# Mutating a helical minibinder against a DMP19 domain

The starting design is a 93-residue minibinder that lays its fourth helix across the target, a DNA mimic protein DMP19 C-terminal domain-containing protein from Eubacteriales. All structures and outcomes here are computed predictions, untested by experiment.

Target: MENYAKPILENTKIPQNAVYGIYEVLIDKQSDNISLNEIERDVYLICNYEGEINNGGFDQFLFNGYNTNLFDGEFVKLTKEALLKIKANKNAEFIDSAMNIVGESKTGAETDEQAEQLSELDNLFYKYPEDLSQLQLNYIEEHIDLFIK

Starting design: MAKKLRVSADSVDDLFEIIKQMPAETFEELMEALKAAPKGDPVKSMEVVVEFLKEKGYLDDDDDVPGVTLRELLLFFFRLSFFRKFYRKRKQQ

Co-folded model of the target and the binder:
């Protein structure tokens, strides 16, 4: 079995390109019912998080995250844990803030006030206080031997 | 004046190549339209993208993105995330 991350990183050191190539393999593994190890799962979850927020904000992230059985239904929790592991502490705090805004509903905004508060949180995310692609690249390089197809 | 490319979209990659060429202001309009789309429905989100491109003249009125897989949708939306920072820099110029 070959390490799939090494050739990708040899092909480019541009963080978003490297992470994209790895995410491609992770999605294929999920489609083929091949289990992800914990490190691979962390990368998958953070890529999903970044895509969800940029596409539909924290409201969409919470809605989809709490309406899936993927990863034993712990999708949102495991995403926060993955962000902490790559040292994206501000992004982990964004998830906490989103959950505090929606409270017990957990699947997103139920009032106009909650929707407005989530939109303000989205705007903080859009400033990219942390370079998620670079943090993910660092994490992948730290655990390079675990990226086996 | 940038010329608009009117091409048939045979794949999600064709849509992405079109989006890479648009002015930064137009890209920001696209991302606002996506945020307003129904959540939890990536097919609807892709339809928003296609309708936006038709409205702006980048696609023919009868173009569709038929048969997109979940893989293609996930990768497409992840790739759009990278352009938010890039287009903000181009807008400042």
């Amino acid at each position: 079995m070959e390490n799939y991350a090494k050739p990708i990183l040899e092909n480019t050191k541009i963080p978003q390109n490297a992470v994209y190539g790895i995410y491609e393999v992770l999605i294929d593994k999920q489609s083929d019912n091949i289990s992800l190890n914990e490190i691979e799962r962390d990368v998958y979850l953070i890529c999903n998080y970044e895509g969800e927020i940029n596409n539909g904000g924290f409201d969409q992230f919470l809605f989809n995250g709490y309406n899936t059985n993927l990863f034993d239904g712990e999708f949102v929790k495991l995403t926060k844990e993955a962000l902490l592991k790559i040292k994206a502490n501000k992004n982990a705090e964004f998830i906490d803030s989103a959950m505090n805004i929606v409270g017990e509903s957990k699947t997103g905004a139920e009032t106009d006030e909650q929707a407005e508060q989530l939109s303000e949180l989205d705007n903080l995310f859009y400033k990219y206080p942390e370079d998620l692609s670079q943090l993910q690249l660092n994490y992948i390089e730290e655990h390079i031997d675990l990226f086996i197809k | 004046m940038a010329k608009k490319l009117r091409v048939s979209a045979d794949s999600v990659d064709d849509l992405f190549e079109i989006i890479k060429q648009m002015p930064a202001e137009t890209f920001e309009e696209l991302m606002e339209a996506l945020k307003a789309a129904p959540k939890g429905d990536p097919v609807k989100s892709m339809e928003v993208v296609v309708e936006f491109l038709k409205e702006k003249g980048y696609l023919d009125d009868d173009d569709d993105v038929p048969g997109v897989t979940l893989r293609e949708l996930l990768l497409f939306f992840f790739r759009l995330s990278f352009f938010r920072k890039f287009y903000r820099k181009r807008k400042q110029q």

Binder Leu74, Leu75 and Phe78 cover a patch around target Tyr20, Tyr23 and Ile27, while binder Arg71 pairs with target Glu24 and Asp28. Later turns of the helix meet target Gln16, Asn54 and Tyr126. Outside helix 4, binder Lys35 and Lys39 pair with target Asp122 and Asp59, respectively.

Each candidate mutates the incumbent, the best binder so far, and is compared with it.

## Leu74 to Arg, Ser81 to Pro, Arg84 to Gln

On helix 4, Leu74 touches target Ile27, Ser81 meets Glu50 and Asn54, and Arg84 hydrogen-bonds to Asn54. Predicted affinity falls sharply, and no reliable pose emerges. Proline may distort the helix, though the other mutations could contribute.

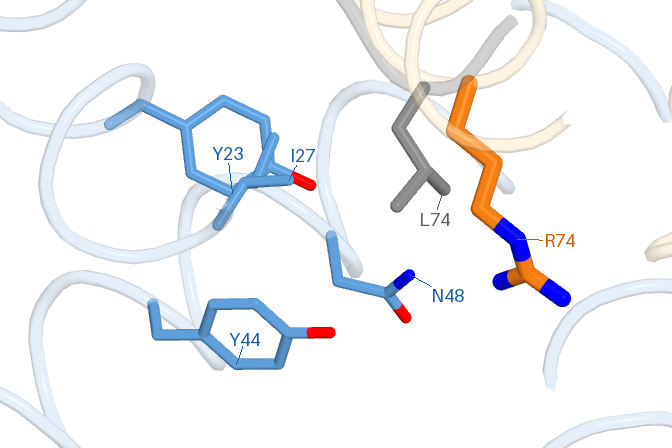
Leu74 to Arg, overlaid on the earlier pose near target Tyr23 and Ile27, with the old side chain gray, the new orange and target residues blue. Throughout, dashed lines are the polar contacts of just the one model drawn; the description keeps to bonds found in a majority of the models.

## Ser45 to Lys, Phe86 to Glu

Ser45, on helix 3, grazes target Asn55; Phe86, on helix 4, has no stable contact. The pair is computed to be strongly favorable, giving a new incumbent. Lys45 hydrogen-bonds to target Gln60 and to Asn55's backbone and side chain, while Glu86 finds no partner. Lysine's reach plausibly helps, but neither mutation is tested alone.

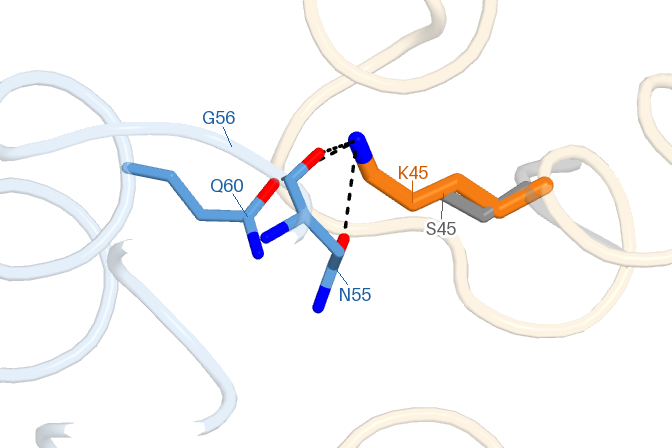
Ser45 to Lys beside target Asn55, Gly56 and Gln60.

## Leu75 to Tyr, Phe82 to Tyr

Leu75 nestles among target Tyr20, Tyr23, Glu24 and Ile27; Phe82 meets Gln16 and Tyr20. Predicted affinity drops steeply. Tyr75 keeps only Tyr20 and Tyr82 only Gln16, suggesting that larger, hydroxyl-bearing side chains fit poorly.

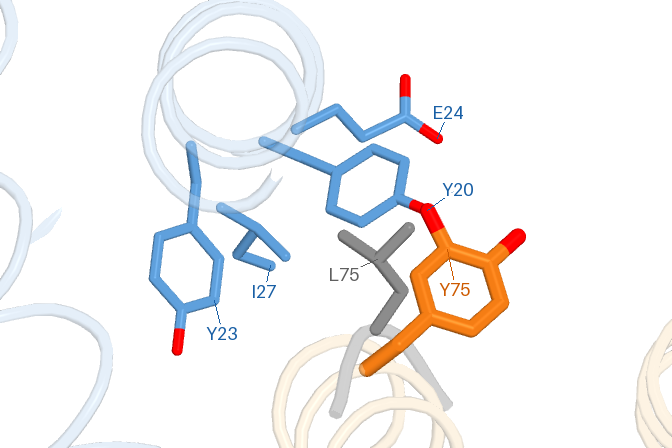
Leu75 to Tyr with target Tyr20, Tyr23, Glu24 and Ile27.

## Phe78 to Ile, Arg88 to Gly

Phe78 spans target Tyr20, Tyr23, Cys47 and Glu50; Arg88 bonds to the backbone of target Lys127. Predicted affinity is about level, so the incumbent stays. Ile78 retains only Tyr23 and Gly88 loses contact. New interactions, including binder Glu86 with target Gln16, may compensate.

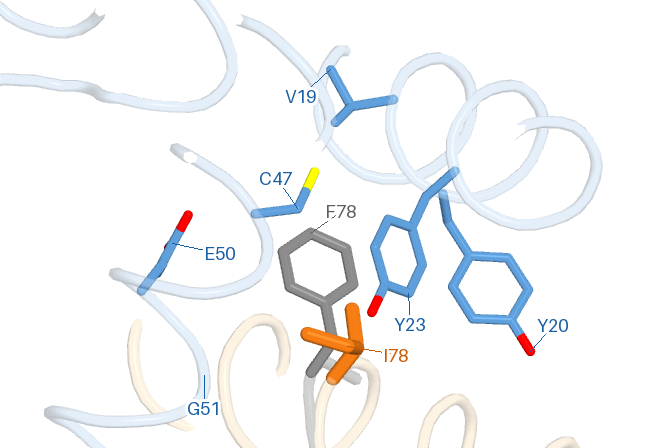
Phe78 to Ile amid target Tyr20, Tyr23, Cys47 and Glu50.

## Pro38 to Arg, Val43 to Arg, Asp61 to Gln

Loop residues Pro38 and Asp61 lack lasting target contacts, as does Val43 on helix 3. Predicted affinity rises, and all three mutations join the incumbent. Only Arg38 engages, pairing with target Asp59 and touching Gln60. That charge match may explain the gain, although the pose also shifts and binder Lys35 loses contacts.

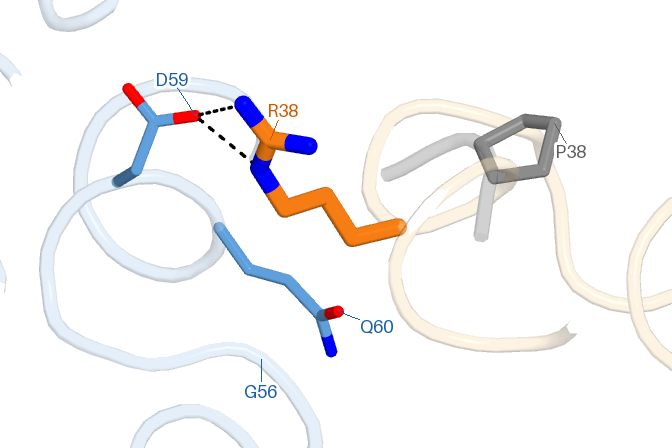
Pro38 to Arg near target Gly56, Asp59 and Gln60.

## Val12 to Pro, Arg84 to Thr

Val12 lies off the interface in helix 1; Arg84 bonds to the backbones of target Asn54 and Asn55. The computed effect is strongly unfavorable. Thr84 only brushes them and is probably too short, while proline may separately disturb helix 1.

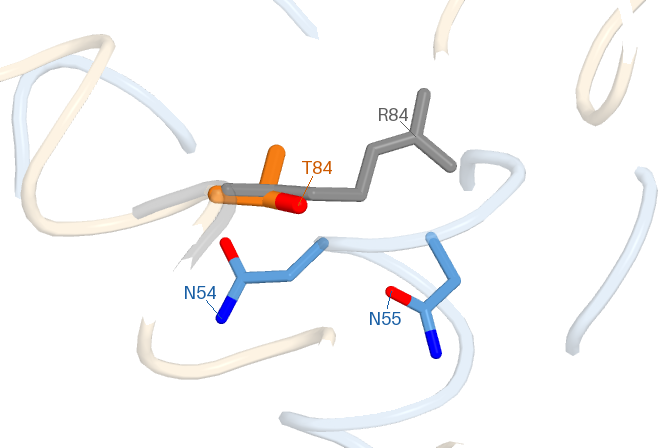
Arg84 to Thr beside target Asn54 and Asn55.

## Arg71 to Lys, Arg79 to Glu, Arg84 to Gln

Arg71 pairs with target Glu24 and Asp28, Arg79 rests on Tyr20, and Arg84 bonds to Asn54 and Asn55. Predicted affinity hardly moves, and the incumbent remains. Lys71 preserves both salt bridges and Gln84 hydrogen-bonds to Asn55, which may suffice even though Glu79 scarcely reaches Tyr20.

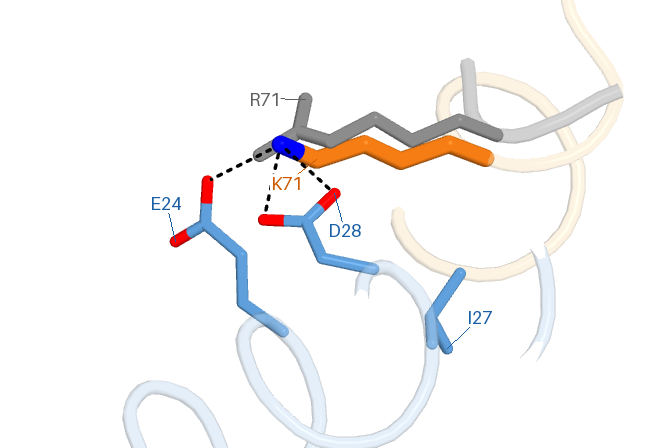
Arg71 to Lys with target Glu24, Ile27 and Asp28.

## Glu28 to Leu, Phe82 to Leu

Binder Glu28, on helix 2, has no regular partner; Phe82 touches target Gln16 and Glu50. The candidate is computed to be neutral and is not kept. Leu28 stays uninvolved and Leu82 still meets Gln16, suggesting that a ring is dispensable there.

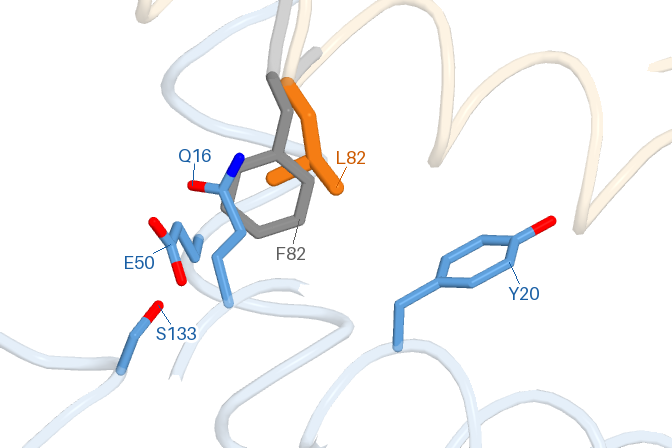
Phe82 to Leu among target Gln16, Tyr20, Glu50 and Ser133.

## Phe78 to Met, Leu80 to Gln, Ser81 to Val

Phe78 contacts target Tyr20, Tyr23 and Cys47, Leu80 skims Asn55, and Ser81 sits against Gly51 while bonding to Asn55. A large fall in predicted affinity follows. Met78 keeps all three partners, Gln80 has none, and Val81 meets Glu50 and Asn54 in a shifted pose. Branched valine may crowd the close approach to Gly51.

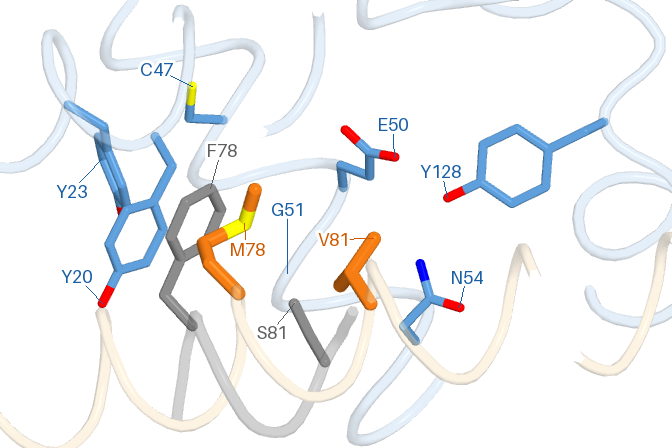
Phe78 to Met and Ser81 to Val near target Tyr23, Cys47, Gly51 and Asn54.

## Phe78 to Ile, Arg84 to Thr

Phe78 lies against the target's tyrosine patch and Cys47; Arg84 holds the Asn54 and Asn55 backbones. Predicted affinity falls. Ile78 loses Cys47 and Thr84 loses the hydrogen bonds. Because Ile78 appeared earlier in a neutral candidate, threonine is the likelier cause.

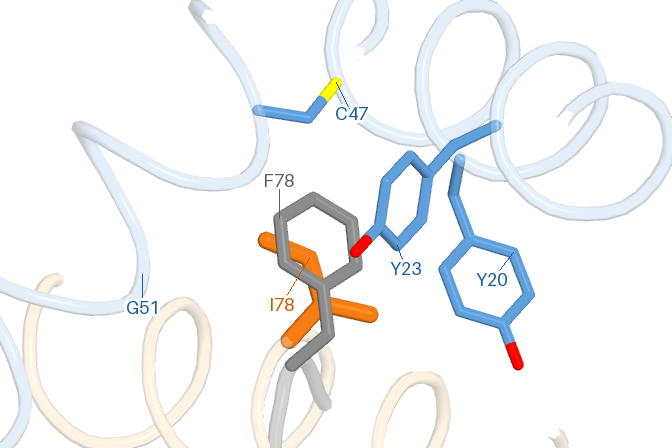
Phe78 to Ile with target Tyr20, Tyr23, Cys47 and Gly51.

## Leu75 to Phe, Phe82 to Ala

Leu75 contacts target Tyr20, Glu24 and Ile27; Phe82 covers Gln16 and Glu50. The pair is computed to be highly unfavorable, with no dependable pose. Adding bulk at one site while removing it at another may unseat the helix.

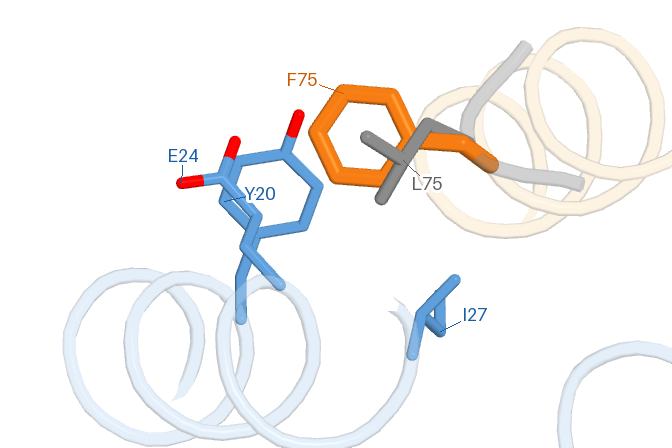
Leu75 to Phe beside target Tyr20, Glu24 and Ile27.

## Phe82 to Tyr, Arg88 to Gln

Phe82 meets target Gln16 and Glu50; Arg88 now bonds to Tyr126 and the Asn54 backbone. Predicted affinity falls a long way. Tyr82 keeps only Gln16, Gln88 touches Tyr126 without bonding, and binder Arg38 loses its salt bridge as the pose shifts. Either the added hydroxyl or the missing arginine could be responsible.

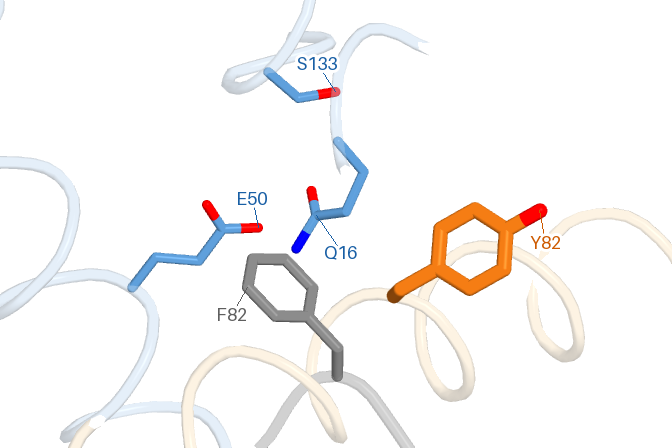
Phe82 to Tyr near target Gln16, Glu50 and Ser133.

## Leu75 to Phe, Phe77 to Tyr

Leu75 rests on target Tyr20, Glu24 and Ile27; Phe77 makes a backbone hydrogen bond to Asn55. The prediction is strongly unfavorable. Phe75 keeps its partners and Tyr77 adds Gly51 and Glu52, so local contacts do not explain the loss. A pose shift that separates binder Arg38 from target Asp59 might.

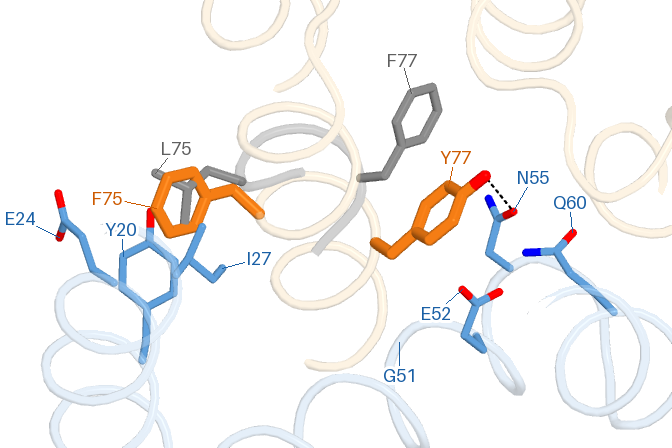
Leu75 to Phe and Phe77 to Tyr with target Tyr20, Ile27, Glu52 and Asn55.

## Leu80 to Met, Phe82 to Glu, Arg88 to Lys

Leu80 brushes target Asn55, Phe82 touches Gln16 and Glu50, and Arg88 bonds to Asn54 and Tyr126. Predicted affinity declines sharply and the pose moves. Met80 remains marginal, Lys88 loses the bonds, and Glu82 retains only Gln16, perhaps repelled by target Glu50.

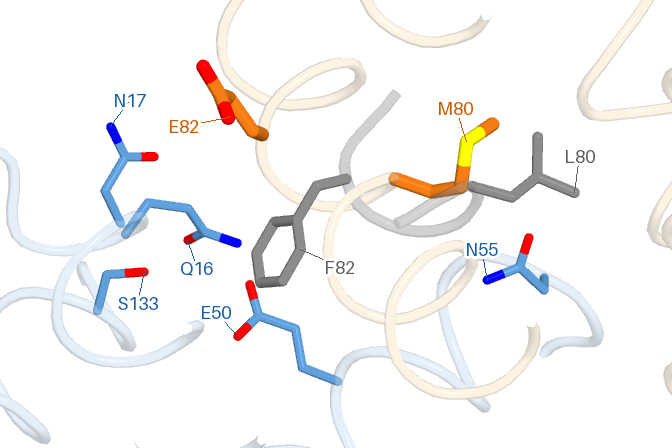
Phe82 to Glu and Leu80 to Met near target Gln16, Glu50 and Asn55.

## Arg79 to Val, Phe82 to His, Lys85 to Tyr

Arg79 leans on target Tyr20, Phe82 on Gln16 and Glu50, and Lys85 on Tyr128. Together the mutations are computed to be very unfavorable. Val79 keeps Tyr20 and Tyr85 adds a hydrogen bond to Asp131, but the more polar His82 loses Glu50. The pose shifts and binder Arg38 disengages, possibly outweighing the new bond.

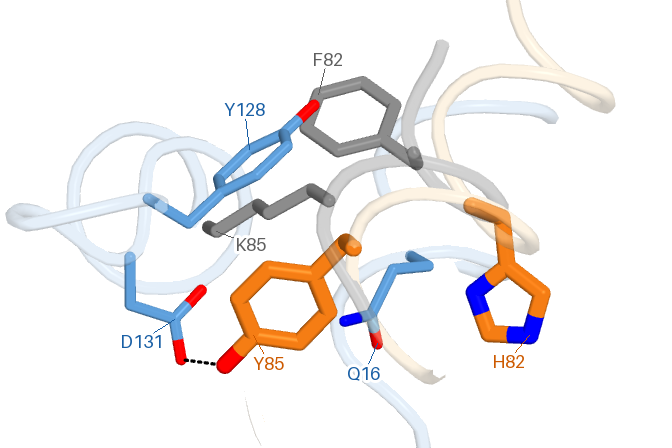
Lys85 to Tyr and Phe82 to His near target Gln16, Tyr128 and Asp131, with the old binder overlaid on the new pose.

## Arg38 to Ser, Ser81 to Asn, Arg84 to Asn

Arg38 pairs with target Asp59, Ser81 abuts Gly51, and Arg84 bonds to Asn54 and Asn55. The loss in predicted affinity is large. Ser38 has no partner, Asn81 meets Glu50 and Asn54, and Asn84 bonds only to Asn54. Lost reach and charge, or crowding at 81, could each matter.

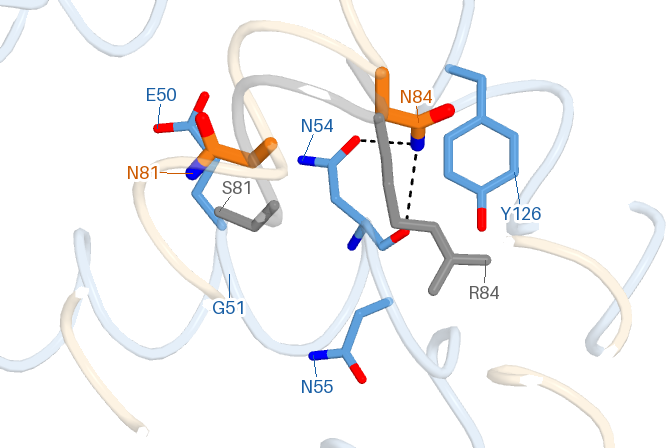
Ser81 to Asn and Arg84 to Asn beside target Glu50, Gly51, Asn54 and Asn55.

## Arg38 to Met, Arg79 to Leu, Arg88 to Ala

Arg38 engages target Asp59 and Gln60, Arg79 touches Tyr20, and Arg88 bonds to Asn54 and Tyr126. Predicted affinity falls steeply. In a shifted pose, Leu79 keeps Tyr20 while Met38 and Ala88 lose contact, presumably because nonpolar side chains cannot replace arginine's polar bonds.

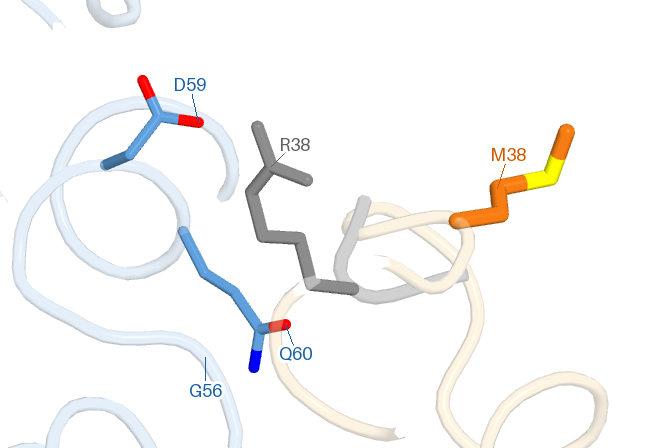
Arg38 to Met near target Gly56, Asp59 and Gln60.

## The resulting design and what the target wants

The best design carries Ser45 to Lys, Phe86 to Glu, Pro38 to Arg, Val43 to Arg and Asp61 to Gln. Its interface is confidently modelled, and its predicted affinity is far above the starting design's.

Final sequence: MAKKLRVSADSVDDLFEIIKQMPAETFEELMEALKAARKGDPRKKMEVVVEFLKEKGYLDQDDDVPGVTLRELLLFFFRLSFFRKEYRKRKQQ

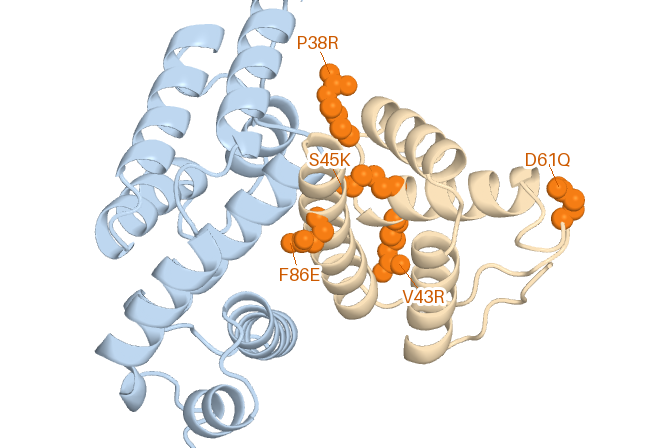
The final complex, with the target pale blue, the binder pale orange and side chains that differ from the start as orange spheres.

Every candidate combines mutations, so preferences at single positions are inferences. The predictions favor positive charge facing the target's acids: binder Arg38 and Lys39 at Asp59, and arginine or lysine at 71 for Glu24 and Asp28. Binder Lys45 accompanies a large predicted gain, although its hydrogen bonds do not persist in the final interface.

On helix 4, they favor nonpolar Leu74, Leu75 and Phe78 over target Tyr20, Tyr23 and Ile27, a small serine at 81, and phenylalanine or leucine at 82. Long hydrogen-bond donors suit the target's Asn54 and Asn55 region: arginine or glutamine at 84 and, in the final pose, arginine at 88. Binder position 79 appears less demanding.

The predictions argue against rings at 75, larger residues at 81, polar or tiny ones at 82, short side chains at 84, and proline within helices. They also disfavor extra contacts that come with pulling binder Arg38 off target Asp59.